# Nanobody mutations at the surface of a bacterial 2'-5' RNA ligase

The target is a bacterial 2'-5' RNA ligase: MRKLLNELRNDLSLICPTHIQRPEEVFFPHITLVPEQSLYGVPWGPRIACISIKLWSRYAGTLEILRLGYEVEQRLYAFSPFSLKLMESSLHLLKDERTRLYKLRLKALLPGRNV

The starting nanobody, numbered sequentially along its chain, is: QVQLQESGGGLVQAGGSLRLSCAASGGTRSPAEPAWFRQAPGKAREFAAGISADGSKTDYEDSVKGRFTISRDNAKNTMYLQMNSLKPEDTAVYYCAAFWEEPGDPDTDTPIQMYWGKGTQVTVSS

Co-folded model of the target and the binder:
């Protein structure tokens, strides 16, 4: 999980600032990586991890978040060394009518124990 | 039920121009924020151009900026993409998309629904 999160952070930082833990002060746009618990796997076999990727924008309108959201999807499609599958994506306007969130949920195949 | 129909695609020589249209019909909510996406063979779908609901703001993918112009006619529920100085790398299926935003809680509320057209093929020969 940690290695996967670090590789994702490094790659997506080419688009905009990417964080595993939200810092005290954030600027827009930025990405946060939110790991979910591993779904299944035996200690000696591959495991499936779920990660949510949250892209945050305060551009006045949707154009920034649509462009950056699809850039994130393109990078996930080409991502290596982990095998990733994009499960869903969605766009939200928050109740402040100012902050937009592009959410992506993915599954990653993690190597088994001692890999 | 919202339906989007693209038209104006075709075969054109490099340096040529095309104008794409996207007509919306059926139950559309106003205002909508439309955009053009494109998908080249073997590539993921990518954002090409977008326009705000009132038409006051536009944005373009860097590789098309200065060559493509998005516009809309809200009285006709139609969006346009003027494509000038076309290059072979512009060859793709072009999709129009539309959506409506309502403020909400991303954890509990229904996400913004995006509606997609069937696409129109643009082929630019060298």

All structures and binding effects here are computed predictions, not measurements.

## CDR1 and CDR3

The first design carries Glu33→Asp in CDR1 and is predicted to be a weaker binder than the starting nanobody, our initial baseline. The mutation keeps the negative charge and shortens the side chain by a methylene. Neither molecule can be placed reliably on the target, so contacts cannot explain the loss.

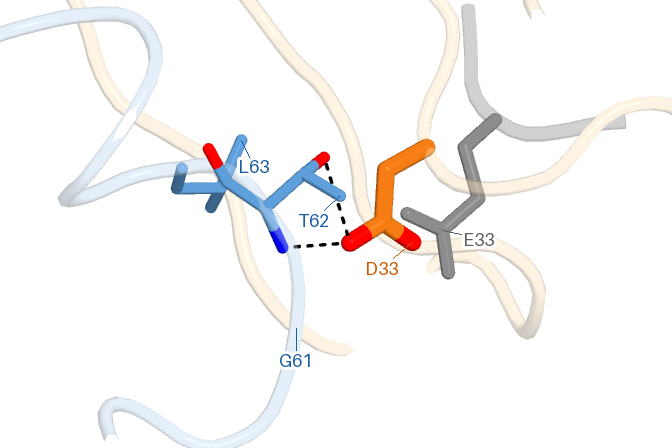
Glu33→Asp is shown with the old side chain in gray, the new one in orange, and target Gly61, Thr62 and Leu63 in blue. In every panel, a dashed line is a polar contact in that particular model; only those that persist from model to model count as bonds in the text.

Asp105→Tyr, in CDR3, is computed to be unfavorable for binding. A small acid gives way to a large aromatic ring, but the binding mode is again uncertain both before and after. The starting sequence remains the baseline.

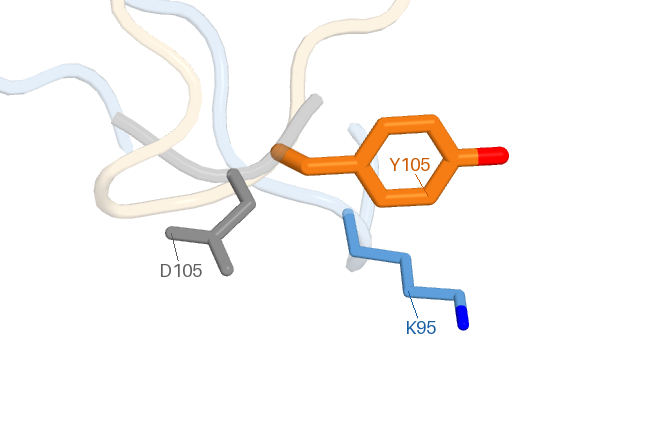
Asp105→Tyr is shown with target Lys95.

With Glu33→Asp/Met114→Arg, the target is expected to be held more tightly, and a well-defined complex now appears. The binder's Asp33 lies against target Gly61, Thr62 and Leu63. Its side chain hydrogen-bonds to the backbone of Thr62 and Leu63, and its own backbone bonds to Thr62. These target residues begin a helix, where exposed amide groups make good partners for a short carboxylate. In CDR3, Arg114 forms a salt bridge with target Glu73, which methionine cannot do.

Since Asp33 alone fares worse, Arg114 evidently makes the difference, though it may need the aspartate to do so. Both mutations enter the baseline.

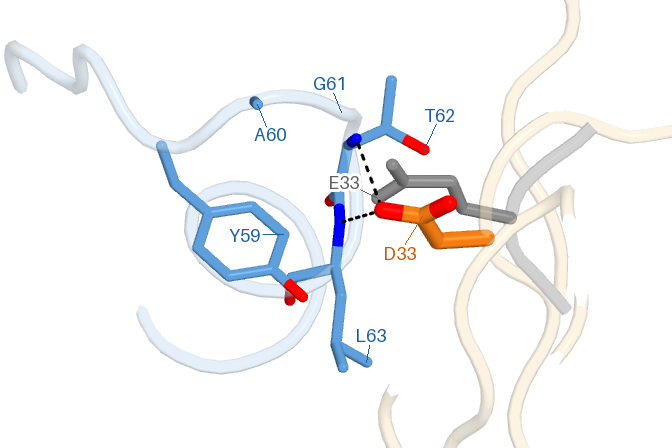
Glu33→Asp is shown beside target Tyr59 through Leu63, with the old binder laid onto the new pose.

For the Pro111→Tyr variant, the modelled interface binds far worse. In the baseline, Pro111 of CDR3 rests against target His92, while its neighbors pair backbone to backbone with that target strand. With tyrosine, the complex is no longer well defined. Proline may hold the loop in shape for this pairing, or the aromatic ring may simply be too large. Pro111 stays.

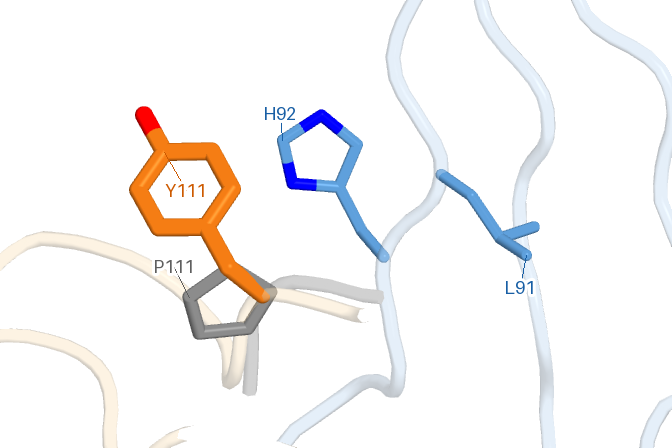
Pro111→Tyr is shown with target Leu91 and His92.

When Asp33→Asn is introduced into the baseline, predicted binding declines sharply. The aspartate's hydrogen bonds at target Thr62 and Leu63 give way to an uncertain placement of the whole nanobody. Asparagine is almost the same size but neutral, so the likely lesson is that charge matters at the partially positive start of this helix. Asp33 is kept.

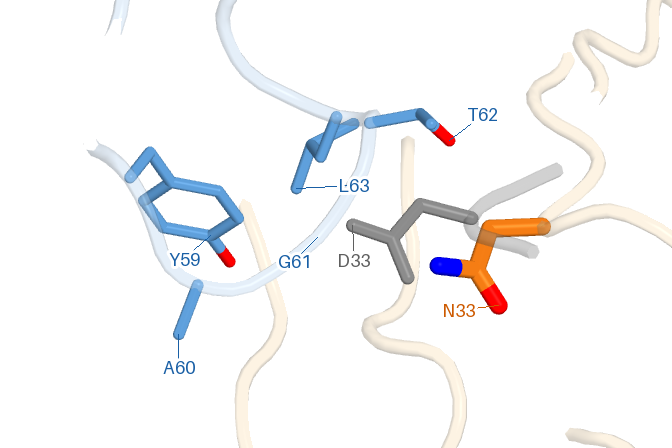
Asp33→Asn is shown beside target Tyr59 through Leu63, with the variant laid onto the earlier design's pose.

## Around the target's helix and strand

Asp59→Trp/Thr110→His is estimated to diminish binding. In the baseline, Asp59 of CDR2 forms a salt bridge with target Arg67, and Thr110 of CDR3 makes a main-chain hydrogen bond with target Leu93. The variant has no dependable docking geometry and is dropped. Tryptophan cannot replace the charge pair, and histidine may support the extended backbone less well than threonine, but the two effects cannot be separated.

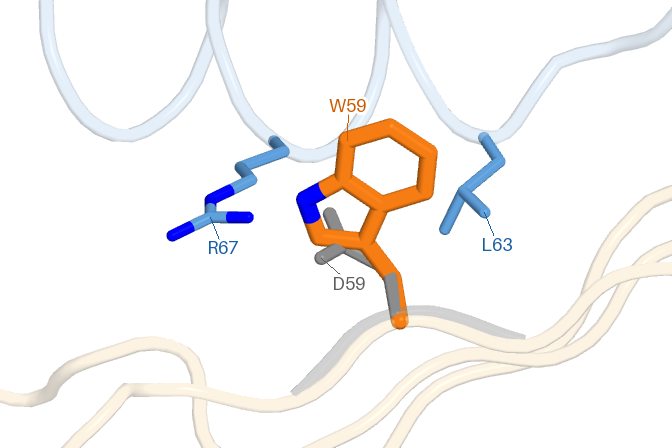
Asp59→Trp is shown near target Leu63 and Arg67, with the variant laid onto the earlier design's pose.

The Pro34→Ala variant, set against the baseline, is predicted to be a far stronger binder. This CDR1 position hardly meets the target: proline has no steady contact, and alanine only grazes target Leu63.

The larger changes lie elsewhere. The binder's Glu101 now packs against target Leu93, its Ile112 reaches target Thr62, and its Arg114 hydrogen-bonds to target Ser89. Meanwhile its Asp33 gives up packing with target Gly61 and Leu63, along with the bond to the Leu63 backbone. Removing the proline ring frees a backbone amide and relaxes the chain, which plausibly lets the neighboring loops settle better. Ala34 joins the baseline.

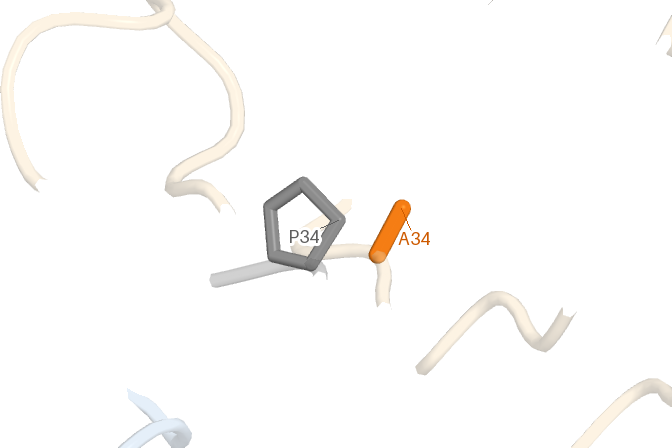
Pro34→Ala is shown with no target residue close enough to be drawn.

Phe99→Trp/Asp109→Glu is computed to be strongly unfavorable for binding. Both positions are in CDR3. Phe99 leans on target Leu66, while Asp109 lies against target His92 and Leu94 and hydrogen-bonds to the backbone of target Lys95. Each mutation preserves the chemical class but adds size, and the nanobody loses its defined position. Either site may have little room to spare, and neither mutation is kept.

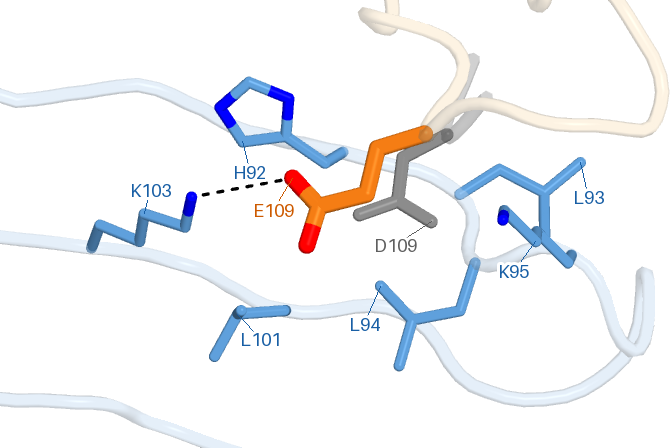
Asp109→Glu is shown with target His92 through Lys95, Leu101 and Lys103.

Should Gly50→Tyr be adopted, the target is expected to be held about equally tightly. Gly50 in CDR2 only brushes target Leu63, whereas tyrosine hydrogen-bonds to target Thr62 and covers Leu63 and Leu66. The binder's Asp59 and Arg114 also gain packing with target Leu63 and Leu91, respectively.

Against that, the binder's Asp109 and Pro111 lose their packing with target His92, and its Ile112 leaves target Thr62. Gains on the helix seem to be offset along CDR3, so the baseline keeps glycine.

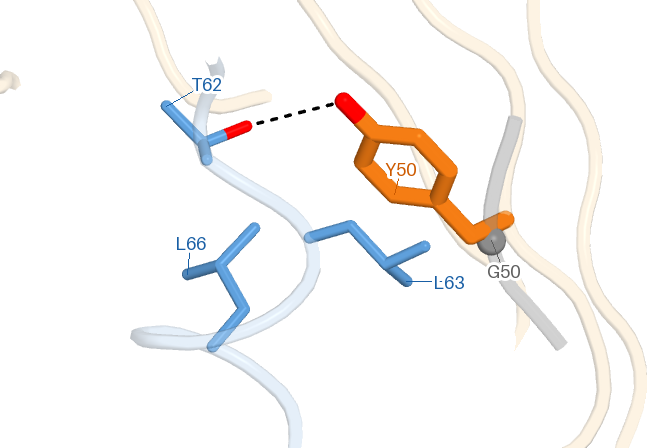
Gly50→Tyr is shown with target Thr62, Leu63 and Leu66.

For Asp59→Gly/Ile112→Tyr, the modelled interface binds far worse, and no reliable complex emerges. The binder's Ile112 normally sits among target Thr62, Leu91, His92, Leu93 and Arg100, with a main-chain hydrogen bond to Leu91. Tyrosine may be too bulky for that niche, while glycine at binder position 59 removes the salt bridge to target Arg67. Either could account for the loss, and the baseline is unchanged.

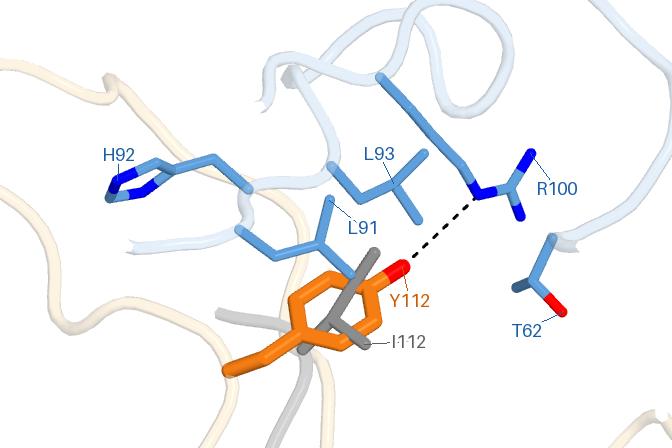
Ile112→Tyr is shown with target Thr62, Leu91, His92, Leu93 and Arg100.

## The base of CDR3 and the rim of the interface

When Phe99→Leu is introduced, predicted binding improves. Phenylalanine packs only against target Leu66, but leucine also reaches Thr62 and Leu91, bridging the target's helix and strand. A branched aliphatic side chain appears to fit this largely nonpolar patch better than a flat ring.

The binder's Asp33 regains its packing and hydrogen bond with target Leu63, and framework Phe37 meets target Leu66. The improvement comes even though binder Ile112 leaves target Thr62 and binder Arg114 loses hydrogen bonds to target Ser89 and Tyr102. Leu99 is carried forward.

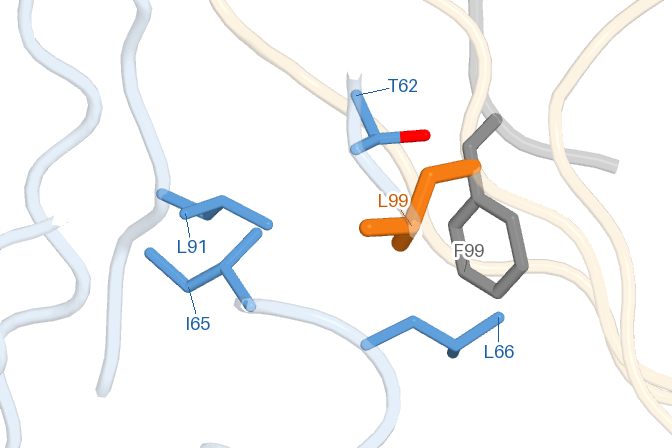
Phe99→Leu is shown with target Thr62, Ile65, Leu66 and Leu91.

Lys57→Arg, in CDR2, is estimated to leave binding essentially unchanged. Lysine just skims target Tyr59, while arginine packs against target Tyr59 and Ala60 and hydrogen-bonds to the Ala60 backbone. The binder's Leu99 also picks up target Ile65. The added contacts bring no clear benefit, perhaps because ordering a long side chain and displacing its water cost about as much as they return. Lys57 stays.

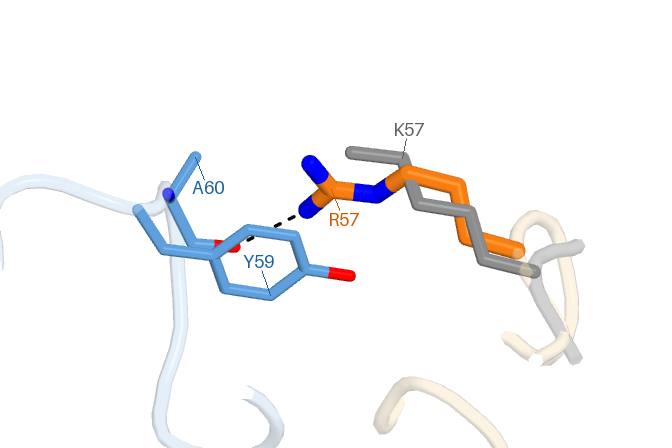
Lys57→Arg is shown with target Tyr59 and Ala60.

The Leu99→His/Pro111→Ser variant is predicted to be a weaker binder than the baseline. Histidine keeps leucine's packing partners, adds target Ile65 and hydrogen-bonds to target Thr62. Serine makes only glancing contact with target Leu91 and His92, where proline packs against His92. Elsewhere, binder Asp107 gains a backbone hydrogen bond to target Lys95, and binder Asp33 loses its bond to target Leu63.

Placing a polar ring among leucines may be costly, as may loosening CDR3 by removing the proline. This design cannot distinguish the two, and both mutations are dropped.

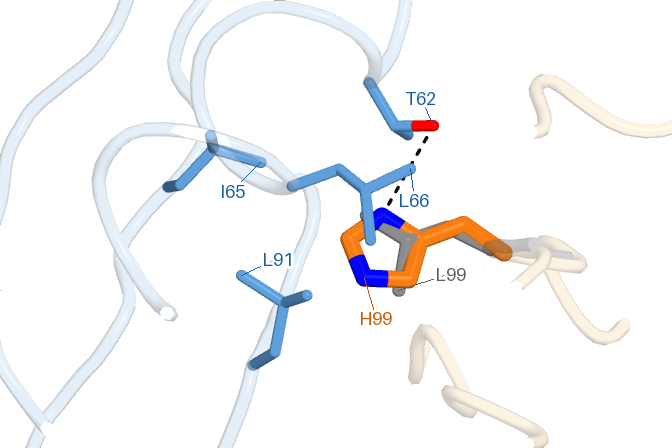
Leu99→His is shown with target Thr62, Ile65, Leu66 and Leu91.

Leu99→Thr/Asp109→Trp is computed to be strongly unfavorable for binding. Threonine hydrogen-bonds to target Thr62 and packs against it and Leu66, but no longer reaches target Leu91. Tryptophan retains contact with target His92 and Leu94 but lacks the aspartate's bond to the Lys95 backbone.

Binder Ile112 regains target Thr62 and binder Arg114 bonds again to target Tyr102, while binder Asp33 loses its bond to target Leu63. The broken nonpolar bridge and the missing carboxylate are both plausible causes of the decline. The baseline stands.

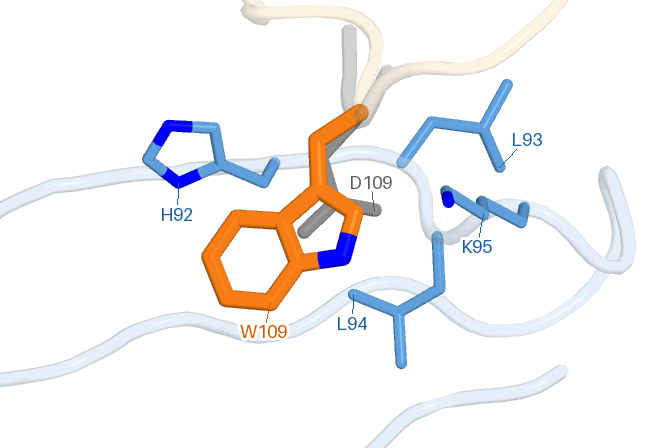
Asp109→Trp is shown with target His92, Leu93, Leu94 and Lys95.

With Ala34→Ser/Thr108→Glu, the target is expected to be held about as tightly as before. Serine in CDR1, like alanine, only grazes target Leu63 and Leu66. Glutamate in CDR3, like threonine, only brushes target Lys95, forming no salt bridge despite the opposite charges. Binder Lys57 gains a hydrogen bond to the target's Ala60 backbone, and binder Asp33 loses its bond to target Leu63. Neither mutation is retained.

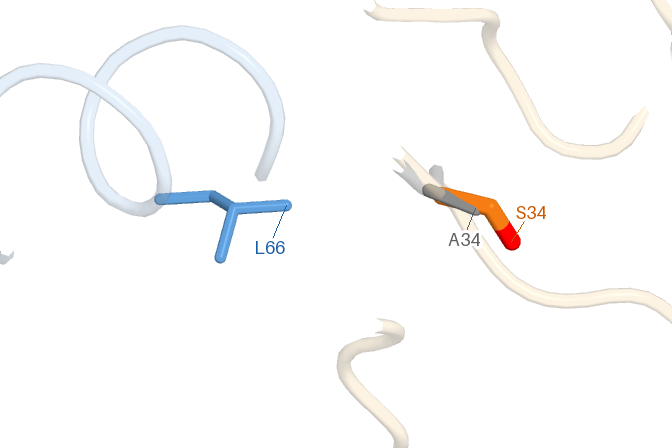
Ala34→Ser is shown with target Leu66.

## The interface as a whole

The best design carries Glu33→Asp/Pro34→Ala/Phe99→Leu/Met114→Arg. It is predicted to bind far better than the starting nanobody, with a confidently modelled interface.

Its sequence is: QVQLQESGGGLVQAGGSLRLSCAASGGTRSPADAAWFRQAPGKAREFAAGISADGSKTDYEDSVKGRFTISRDNAKNTMYLQMNSLKPEDTAVYYCAALWEEPGDPDTDTPIQRYWGKGTQVTVSS

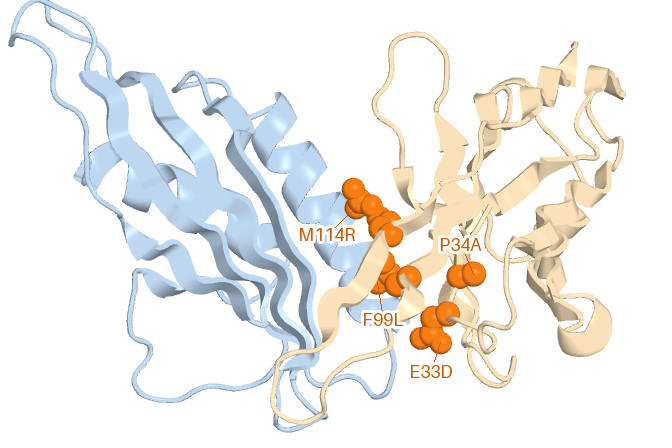
The final complex is shown with the target in pale blue, the binder in pale orange, and the side chains that differ from the start as orange spheres.

The predictions favor a binder that grips the target's helix and neighboring strand together. Along the helix, they favor complementary charges: binder Asp33 at the backbone of target Thr62 and Leu63, binder Asp59 and Glu61 at target Arg67, and binder Arg114 at target Glu73. Framework Phe37, Arg45, Phe47 and Trp116, none of them varied here, cover target Leu66, Arg67 and Tyr70.

Along the strand, the binder's Thr110 and Ile112 pair with the backbone of target Leu93 and Leu91. Its Pro111 rests on target His92, its Asp109 bonds to the backbone of target Lys95, and its Glu101 forms a salt bridge with target Arg100. Between helix and strand, the preferred residue is a medium-sized aliphatic one, leucine, at binder position 99. At binder position 34, a small residue other than proline is favored.

The predictions argue most directly against neutralizing the binder's Asp33 or putting tyrosine in place of its Pro111. Removing the acid at binder position 59, enlarging 109, 110 or 112, and making 99 polar or bulkier also look unfavorable, though that evidence comes only from paired mutations. Larger side chains at binder positions 50 and 57 add contacts without improving predicted binding, so a new contact is best judged by how the rest of the interface responds.